# Fitting a helical minibinder to a polyketide cyclase

The target is a polyketide cyclase from Microbacteriaceae, and the binder is an 88-residue miniprotein.

Target sequence: MSTTSSSTASAHGVARSGLEATWDVSTPLTPVGFYPRSGLLPAVVEVRDQTGAWDAPGQTRQLMLSDGGSVVEHTVLVDRPGRFVYELSDFQKLFGVLVSSARAEWEYSEVPGGTRIDWTYTFFARPRAGLVLRGIVSLLWGPYMRRVLPGIIAEVERQDPAHRR

Starting binder sequence: DDDDDDDDEELTEEQLDALKIEVFLAQIETLRIEEEHPGDPRAERLAEEVDRLAERFFRLYFARDPADHPEMRRLVRQIRRAIRRYRR

In silico complex, binder last:
């Protein structure tokens, strides 16, 4: 059977930092401490086996999650300072029943007052999981992204030398 | 036992959130059952029934009309009964 369905959620925000500074802090930022547990959604608690500095395509790492599961990430496109694409596979536990793979993208653009980040996640469902996955993505994952992104933006701004004056 | 006397009560936001999670977990359970019993028509029928009921539940959930709360309660009870019957 080759039936595939997908579900997409997004978030956006503006960092009060320049384009390159925003890219350079946010793309290699550890997810640990920025992706807390939220209801059914597990926290990221550890990064293992990262190849490289998360600054070139083809790098991989394993994210360990608070539910005892994990997921593998790999970089696909690293087009500094505008587009950063990564894919996720080998989901375990709850998401392992639902998701075959996912693809995420960060897009950066200059705007008055700083840098706009557009963050999109597309999850590809395992067979017969499309309805459940659509509900989880729209009701849980989307709102979660919109809570996570401000924390990442705050860290971008905190690390920006221009803000330390 | 049945909660027929409660069918007409409006759901609080907290209760709606709890029912939403319960329906998600039920759908996940039926997927796990199918994975554990591949090709089993009984497991497939359970998953299809639960998915149909969940689809109806979520249409009402997104409509955000309190007049639908009794039907949403009934749908969750139907989901619970389907899983209990399968497990007997």

The starting design rests two helices against a largely hydrophobic surface. On the binder's first helix, Phe24 lies against target Gly135, Ile136, Leu139 and Leu140, while Ile28 meets target Leu94, Val97 and Leu98. Farther along, binder Glu34 and Glu35 form salt bridges with target Arg128 and Arg126, respectively. From the second helix, Phe58, Tyr61 and Phe62 gather around target Leu139.

Every structure and binding effect here is computed, so however plausible, none is a measurement. All mutations are in the binder, and each mutant is built on and compared with the template, the best design so far.

## Lys20Ser + Leu31Glu + Glu55Ser

What is the net effect on binding when the template takes on Lys20Ser + Leu31Glu + Glu55Ser?

Result: A large net loss is predicted, with no reliable bound structure. In the template, Lys20 touches target Leu139, Leu31 lies against target Val97, Arg128 and Ala129, and Glu55 grazes target Leu131. Serine shortens two side chains, while glutamate puts charge into a partly hydrophobic contact. Any of these could contribute.

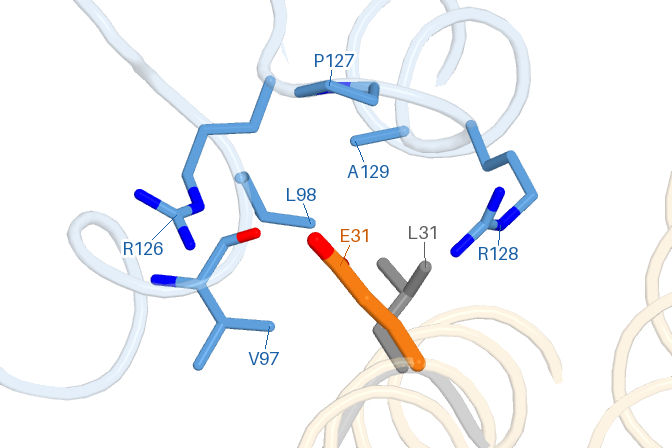
Leu31Glu, laid onto the template's pose near target Val97, Arg128 and Ala129, with the old side chain gray, the new one orange and target residues blue. The close-ups each come from a single predicted structure, whose polar contacts are dashed; only those that persist from model to model count as bonds in the text.

## Gln27Arg + Glu35Met

Can the Gln27Arg + Glu35Met mutant out-bind the template?

Result: No, it is predicted to fall far short, and its placement is uncertain. Gln27 normally rests on target Val132. Methionine cannot keep Glu35's salt bridge to target Arg126, and Arg27 adds positive charge near an arginine-bearing stretch of the target, so electrostatics may be responsible.

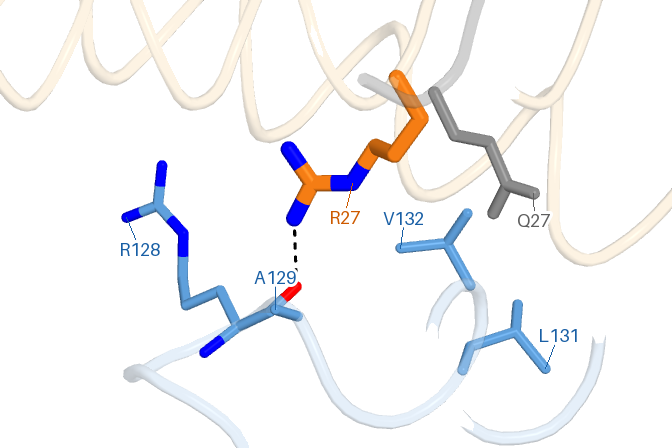
Gln27Arg with target Arg128, Leu131 and Val132.

## Phe24Met + Ile28Met

Suppose we swap in Phe24Met + Ile28Met. Would that be an upgrade for binding?

Result: No, a steep predicted downgrade, without a dependable pose. Both positions sit in the middle of the hydrophobic patch. Methionine is nonpolar too, but it exchanges a flat ring and a branched side chain for flexible chains, which suggests that shape matters here.

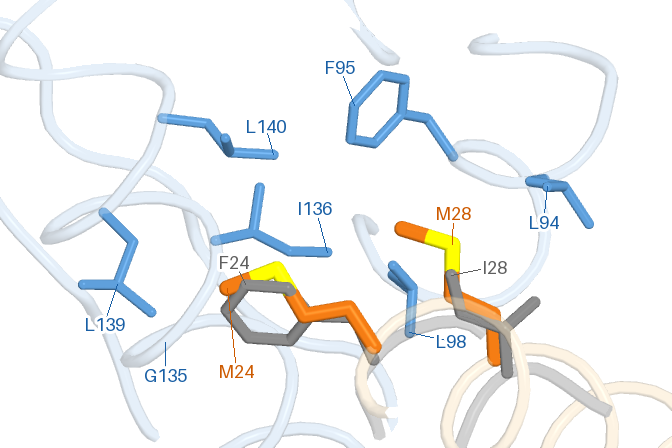
Phe24Met + Ile28Met with target Leu94, Leu98, Ile136 and Leu139.

## Asp51Asn + Phe62Trp

How is the thermodynamic favourability of binding affected by Asp51Asn + Phe62Trp?

Result: It is essentially unaffected in the prediction. Asp51 only brushes target Arg128, Leu131 and Val132, and asparagine still brushes the last two. Trp62 leans on target Leu139 as phenylalanine does, so the larger ring finds no new partner. The template stays.

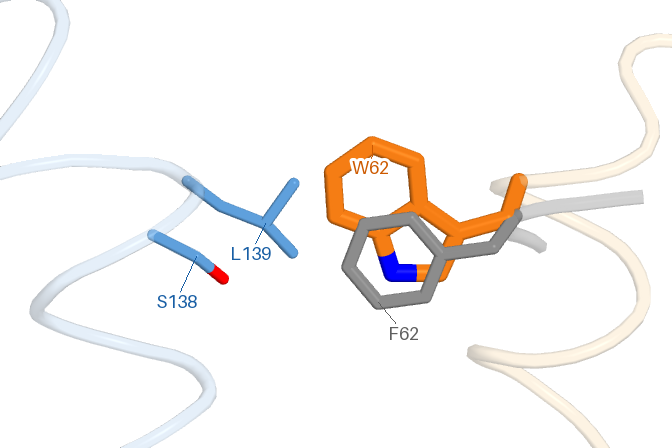
Phe62Trp with target Ser138 and Leu139.

## Phe24Trp + Glu55Gly + Phe58Tyr

What happens to binding if we go with Phe24Trp + Glu55Gly + Phe58Tyr?

Result: Predicted binding gets much weaker, and no trustworthy complex emerges. Tryptophan may fit poorly among Phe24's four target neighbours. Meanwhile, glycine at the marginal position 55 could loosen the second helix, and Tyr58 adds a hydroxyl to the ring that contacts target Leu139.

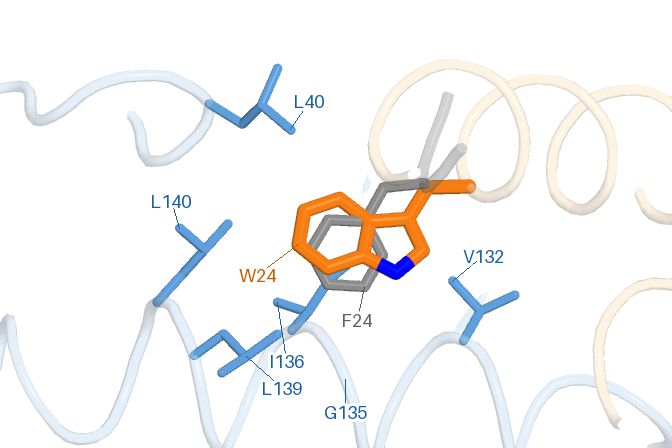
Phe24Trp with target Gly135, Ile136, Leu139 and Leu140.

## Asp5Glu + Asp17Arg + Phe62Arg

How should we evaluate the effect of Asp5Glu + Asp17Arg + Phe62Arg on affinity?

Result: Predicted affinity increases, and this mutant becomes the template. Position 5, in a loop, and position 17, on the first helix, make no lasting target contact before or after. Arg62 keeps phenylalanine's contact with target Leu139 and adds a hydrogen bond to target Ser138. A long carbon chain with a polar tip suits this pair, making Arg62 the likeliest contributor, though it is not tested alone.

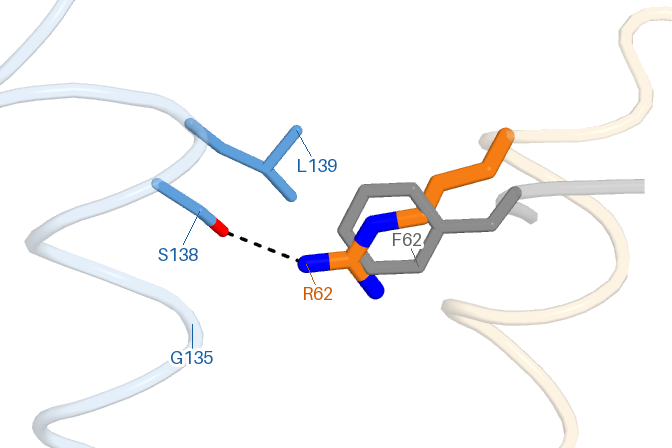
Phe62Arg with target Gly135, Ser138 and Leu139.

## Phe24Ala + Leu25Met + Phe58Met

What is the net effect on binding of Phe24Ala + Leu25Met + Phe58Met?

Result: A large net loss is computed, with no well-defined binding position. Alanine removes the central ring at 24, probably leaving a gap. The methionines also reshape Leu25's contact with target Leu40 and Phe58's with target Leu139, so the blame cannot be divided.

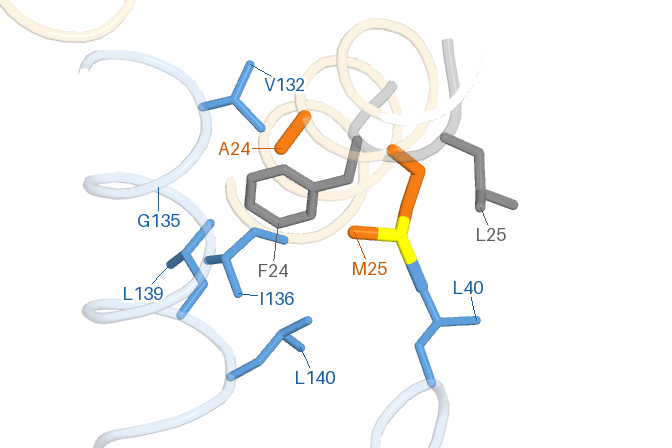
Phe24Ala + Leu25Met with target Leu40, Ile136, Leu139 and Leu140.

## Phe24Leu + Ile28Val + Arg62Glu

Can Phe24Leu + Ile28Val + Arg62Glu out-bind the template?

Result: No, the model puts it far behind. Leu24 keeps target Gly135 and Ile136 and picks up Val132, but no longer reaches Leu139 or Leu140. Val28 holds target Leu94 and Leu98 and adds Val97. Glu62 lets go of target Ser138 and Leu139, while binder Phe58 loses target Leu139 and binder Asp51 loses target Leu131. Uncovering Leu139 from several sides plausibly explains the drop.

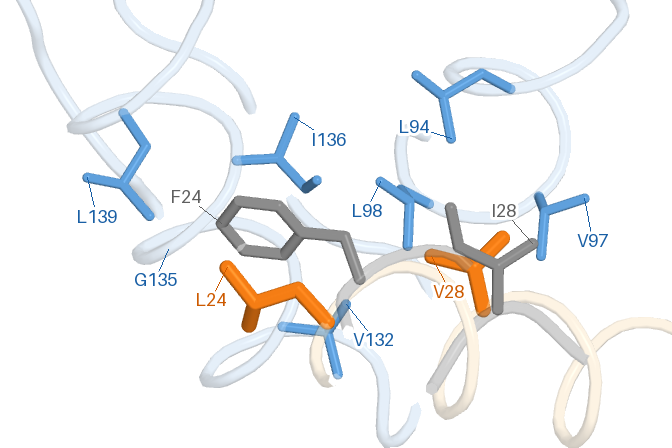
Phe24Leu + Ile28Val with target Leu94, Val97, Ile136 and Leu139.

## Phe24Tyr + Glu34Asp + Arg62Glu

Suppose we try Phe24Tyr + Glu34Asp + Arg62Glu. Is that an upgrade?

Result: No, a major predicted downgrade, and the pose is unresolved. Tyrosine brings a hydroxyl into Phe24's nonpolar surroundings, aspartate shortens the acid that pairs with target Arg128, and glutamate replaces the hydrogen-bond donor facing target Ser138. Every substitution for Phe24 has fared badly, though always alongside other mutations.

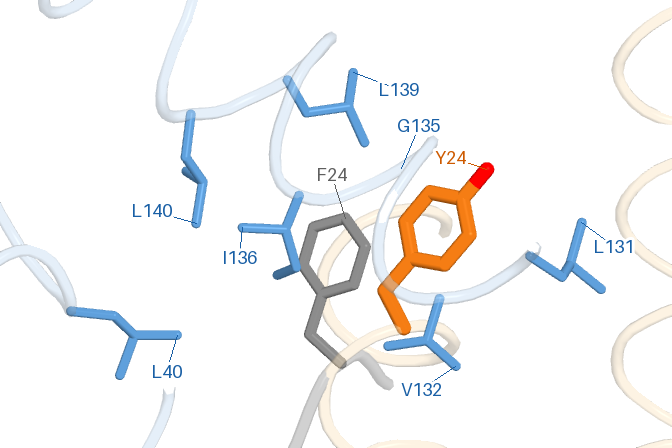
Phe24Tyr with target Gly135, Ile136, Leu139 and Leu140.

## Lys20Met + Glu34Ala

How does the thermodynamic favourability of binding respond to Lys20Met + Glu34Ala?

Result: It goes up sharply in the prediction, giving a new template. Met20 covers target Leu139 and Leu140, as Lys20 does in the preceding template, but without holding a charge beside two leucines. That may be the benefit, although the two mutations are not separated. Ala34 gives up the salt bridge to target Arg128, which appears dispensable. Nearby, binder Ile21 trades target Leu140 for Gly39, and binder Leu25 gains target Leu94.

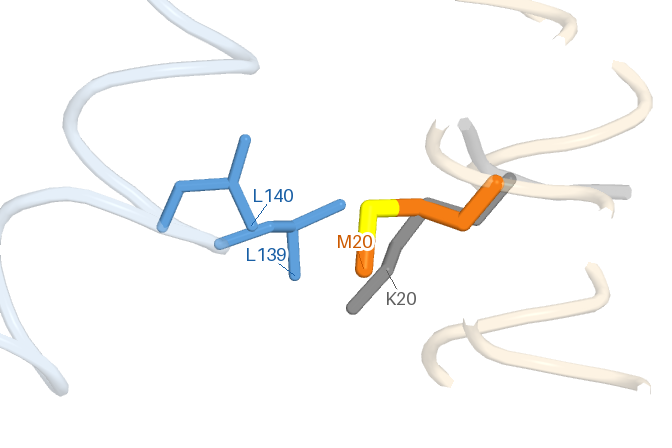
Lys20Met with target Leu139 and Leu140.

## Gln27Glu + Glu55Leu + Phe58Trp

What happens to binding with Gln27Glu + Glu55Leu + Phe58Trp?

Result: It is predicted to weaken. Positions 27, 55 and 58 keep their respective target partners, Val132, Leu131 and Leu139, although binder Asp51 slips off target Leu131. The contacts explain little. Placing a charge against Val132 or a bulkier ring at 58 could carry a cost.

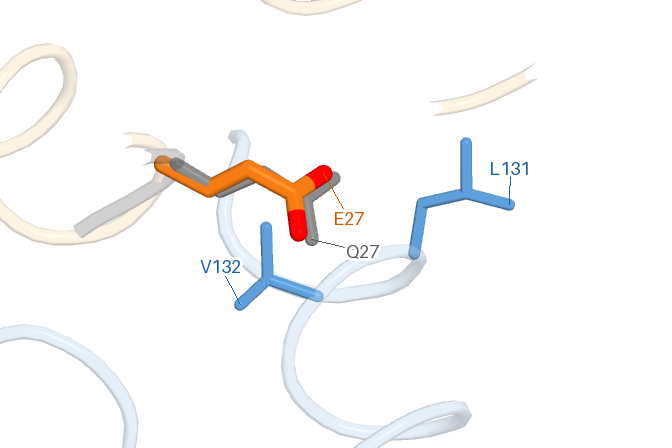
Gln27Glu with target Leu131 and Val132.

## Phe58Trp + Arg62Val

How do we evaluate the effect of Phe58Trp + Arg62Val on affinity?

Result: Computed affinity decreases. Trp58 keeps target Leu139 and spreads onto Leu131, Val132 and Gly135, and binder Glu55 gains a salt bridge to target Arg134. Short Val62, however, loses the hydrogen bond to target Ser138 and scarcely reaches Leu139. That loss may outweigh the additions, or tryptophan itself may be unfavourable, since both mutants carrying it at 58 decline.

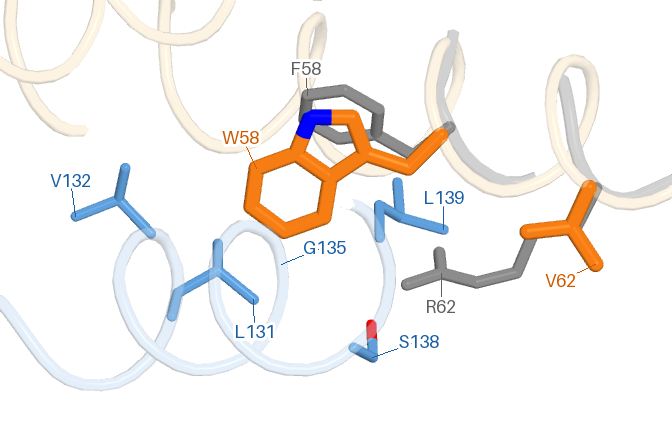
Phe58Trp + Arg62Val with target Leu131, Val132, Ser138 and Leu139.

## Arg32Glu + Ala34Leu

What is the net effect on binding if the template acquires Arg32Glu + Ala34Leu?

Result: No net effect is predicted, and the template stands. Glu32 touches target Val97 as arginine does, suggesting that this contact relies on the side chain's carbons more than its charge. Leu34 just grazes target Arg128, where alanine makes no stable contact.

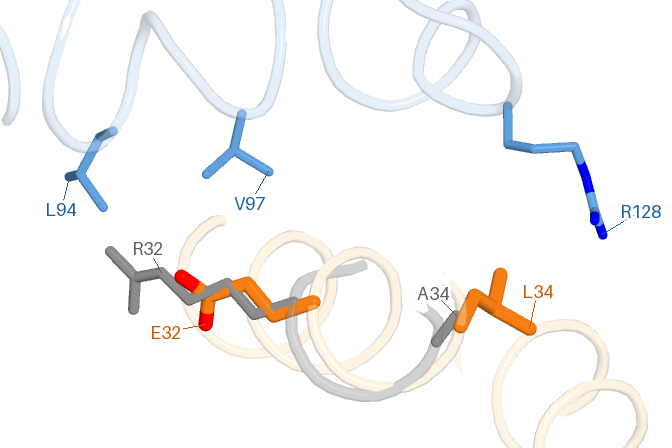
Arg32Glu + Ala34Leu with target Leu94, Val97 and Arg128.

## Gln27Ser + Tyr61Phe

Can the Gln27Ser + Tyr61Phe mutant out-bind the template?

Result: No, it is expected to fall far short. Ser27 still touches target Val132 and Phe61 still touches target Leu139, but binder Ile21 loses target Gly39 and binder Leu31 loses target Val97. The first helix may be seated differently, though these modest changes do not account for so large a drop.

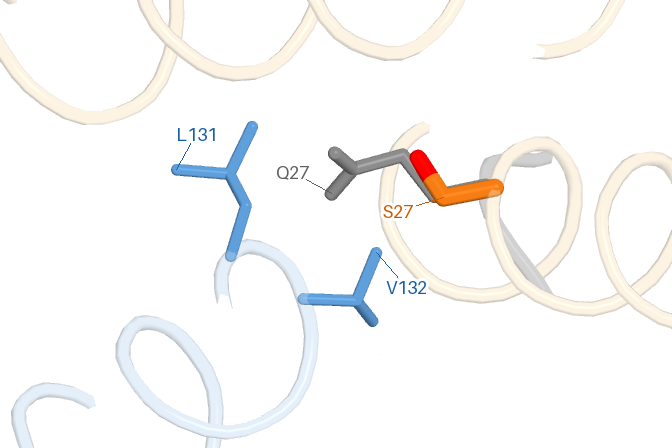
Gln27Ser with target Leu131 and Val132.

## Ile28Val + Ala34Glu + Glu35Asn

Suppose we introduce Ile28Val + Ala34Glu + Glu35Asn. Would binding be upgraded?

Result: No, the prediction is more of a wash, so the template is kept. Val28 retains target Leu94, Val97 and Leu98. Glu34 restores contact and a salt bridge with target Arg128, while Asn35 exchanges the salt bridge to target Arg126 for a hydrogen bond to Arg128. Binder Phe24 loses target Leu40, and binder Leu25 loses target Leu94. The gains and losses may simply cancel.

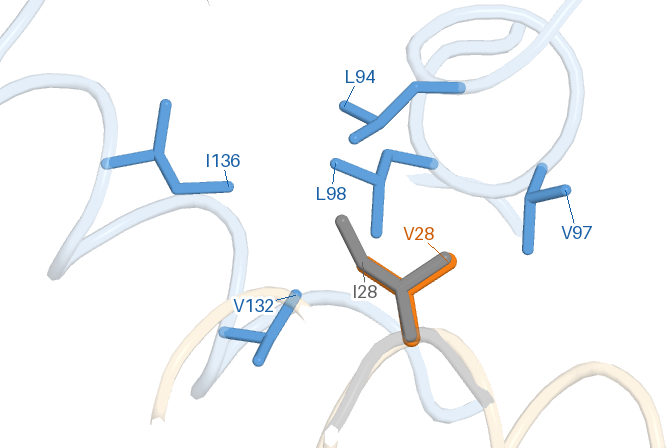
Ile28Val with target Leu94, Val97 and Leu98.

## Met20Tyr + Ala47Tyr + Glu55Tyr

How is the thermodynamic favourability of binding affected by Met20Tyr + Ala47Tyr + Glu55Tyr?

Result: It goes down steeply in the model, which finds no convincing pose. In the template, Met20 lies against target Leu139 and Leu140, Glu55 against target Leu131, and Ala47 has no regular target partner. The bulky rings may crowd the interface or disturb the binder's own helices.

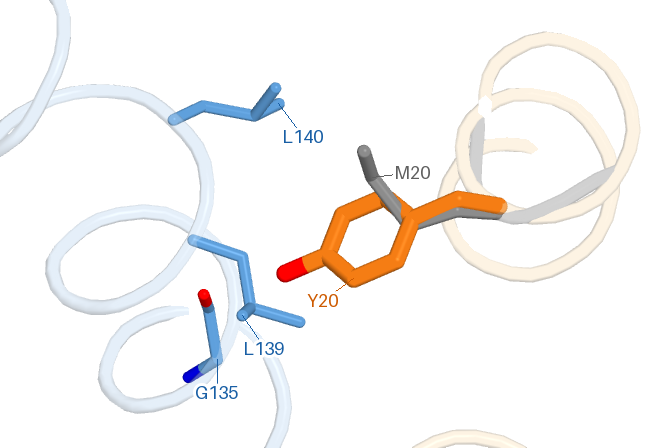
Met20Tyr, laid onto the template's pose near target Gly135, Leu139 and Leu140.

## The final design and what the target wants

The best design carries Asp5Glu + Asp17Arg + Lys20Met + Glu34Ala + Phe62Arg. It has a confidently modelled interface and is predicted to bind far better than the start. In this complex, binder Arg17 hydrogen-bonds to target Ser38, though it also sits near the like charge of target Arg147.

Final binder sequence: DDDDEDDDEELTEEQLRALMIEVFLAQIETLRIAEEHPGDPRAERLAEEVDRLAERFFRLYRARDPADHPEMRRLVRQIRRAIRRYRR

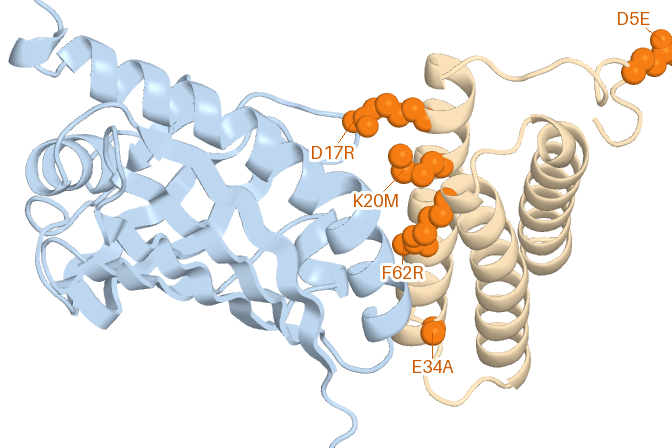
The final complex, with the target pale blue, the binder pale orange and side chains that differ from the start as orange spheres.

The predictions favor a well-fitted hydrophobic face on the binder's first helix: methionine at 20 against target Leu139 and Leu140, phenylalanine at 24 over target Gly135 and Ile136, and a branched residue at 28 against target Leu94, Val97 and Leu98. Binder Ile21, Leu25 and Leu31 extend that face, and Gln27 is best left on target Val132. On the second helix, they favor Phe58 and Tyr61 around target Leu139, with arginine at 62 also reaching target Ser138.

Positions 32 and 34 look tolerant, and the leading designs keep an acid at 34 or 35 facing the target's arginines. Because mutations come in groups, the cautions are inferences: avoid replacing Phe24, adding charge to the hydrophobic face, crowding it with larger rings, or putting a short or acidic side chain at 62.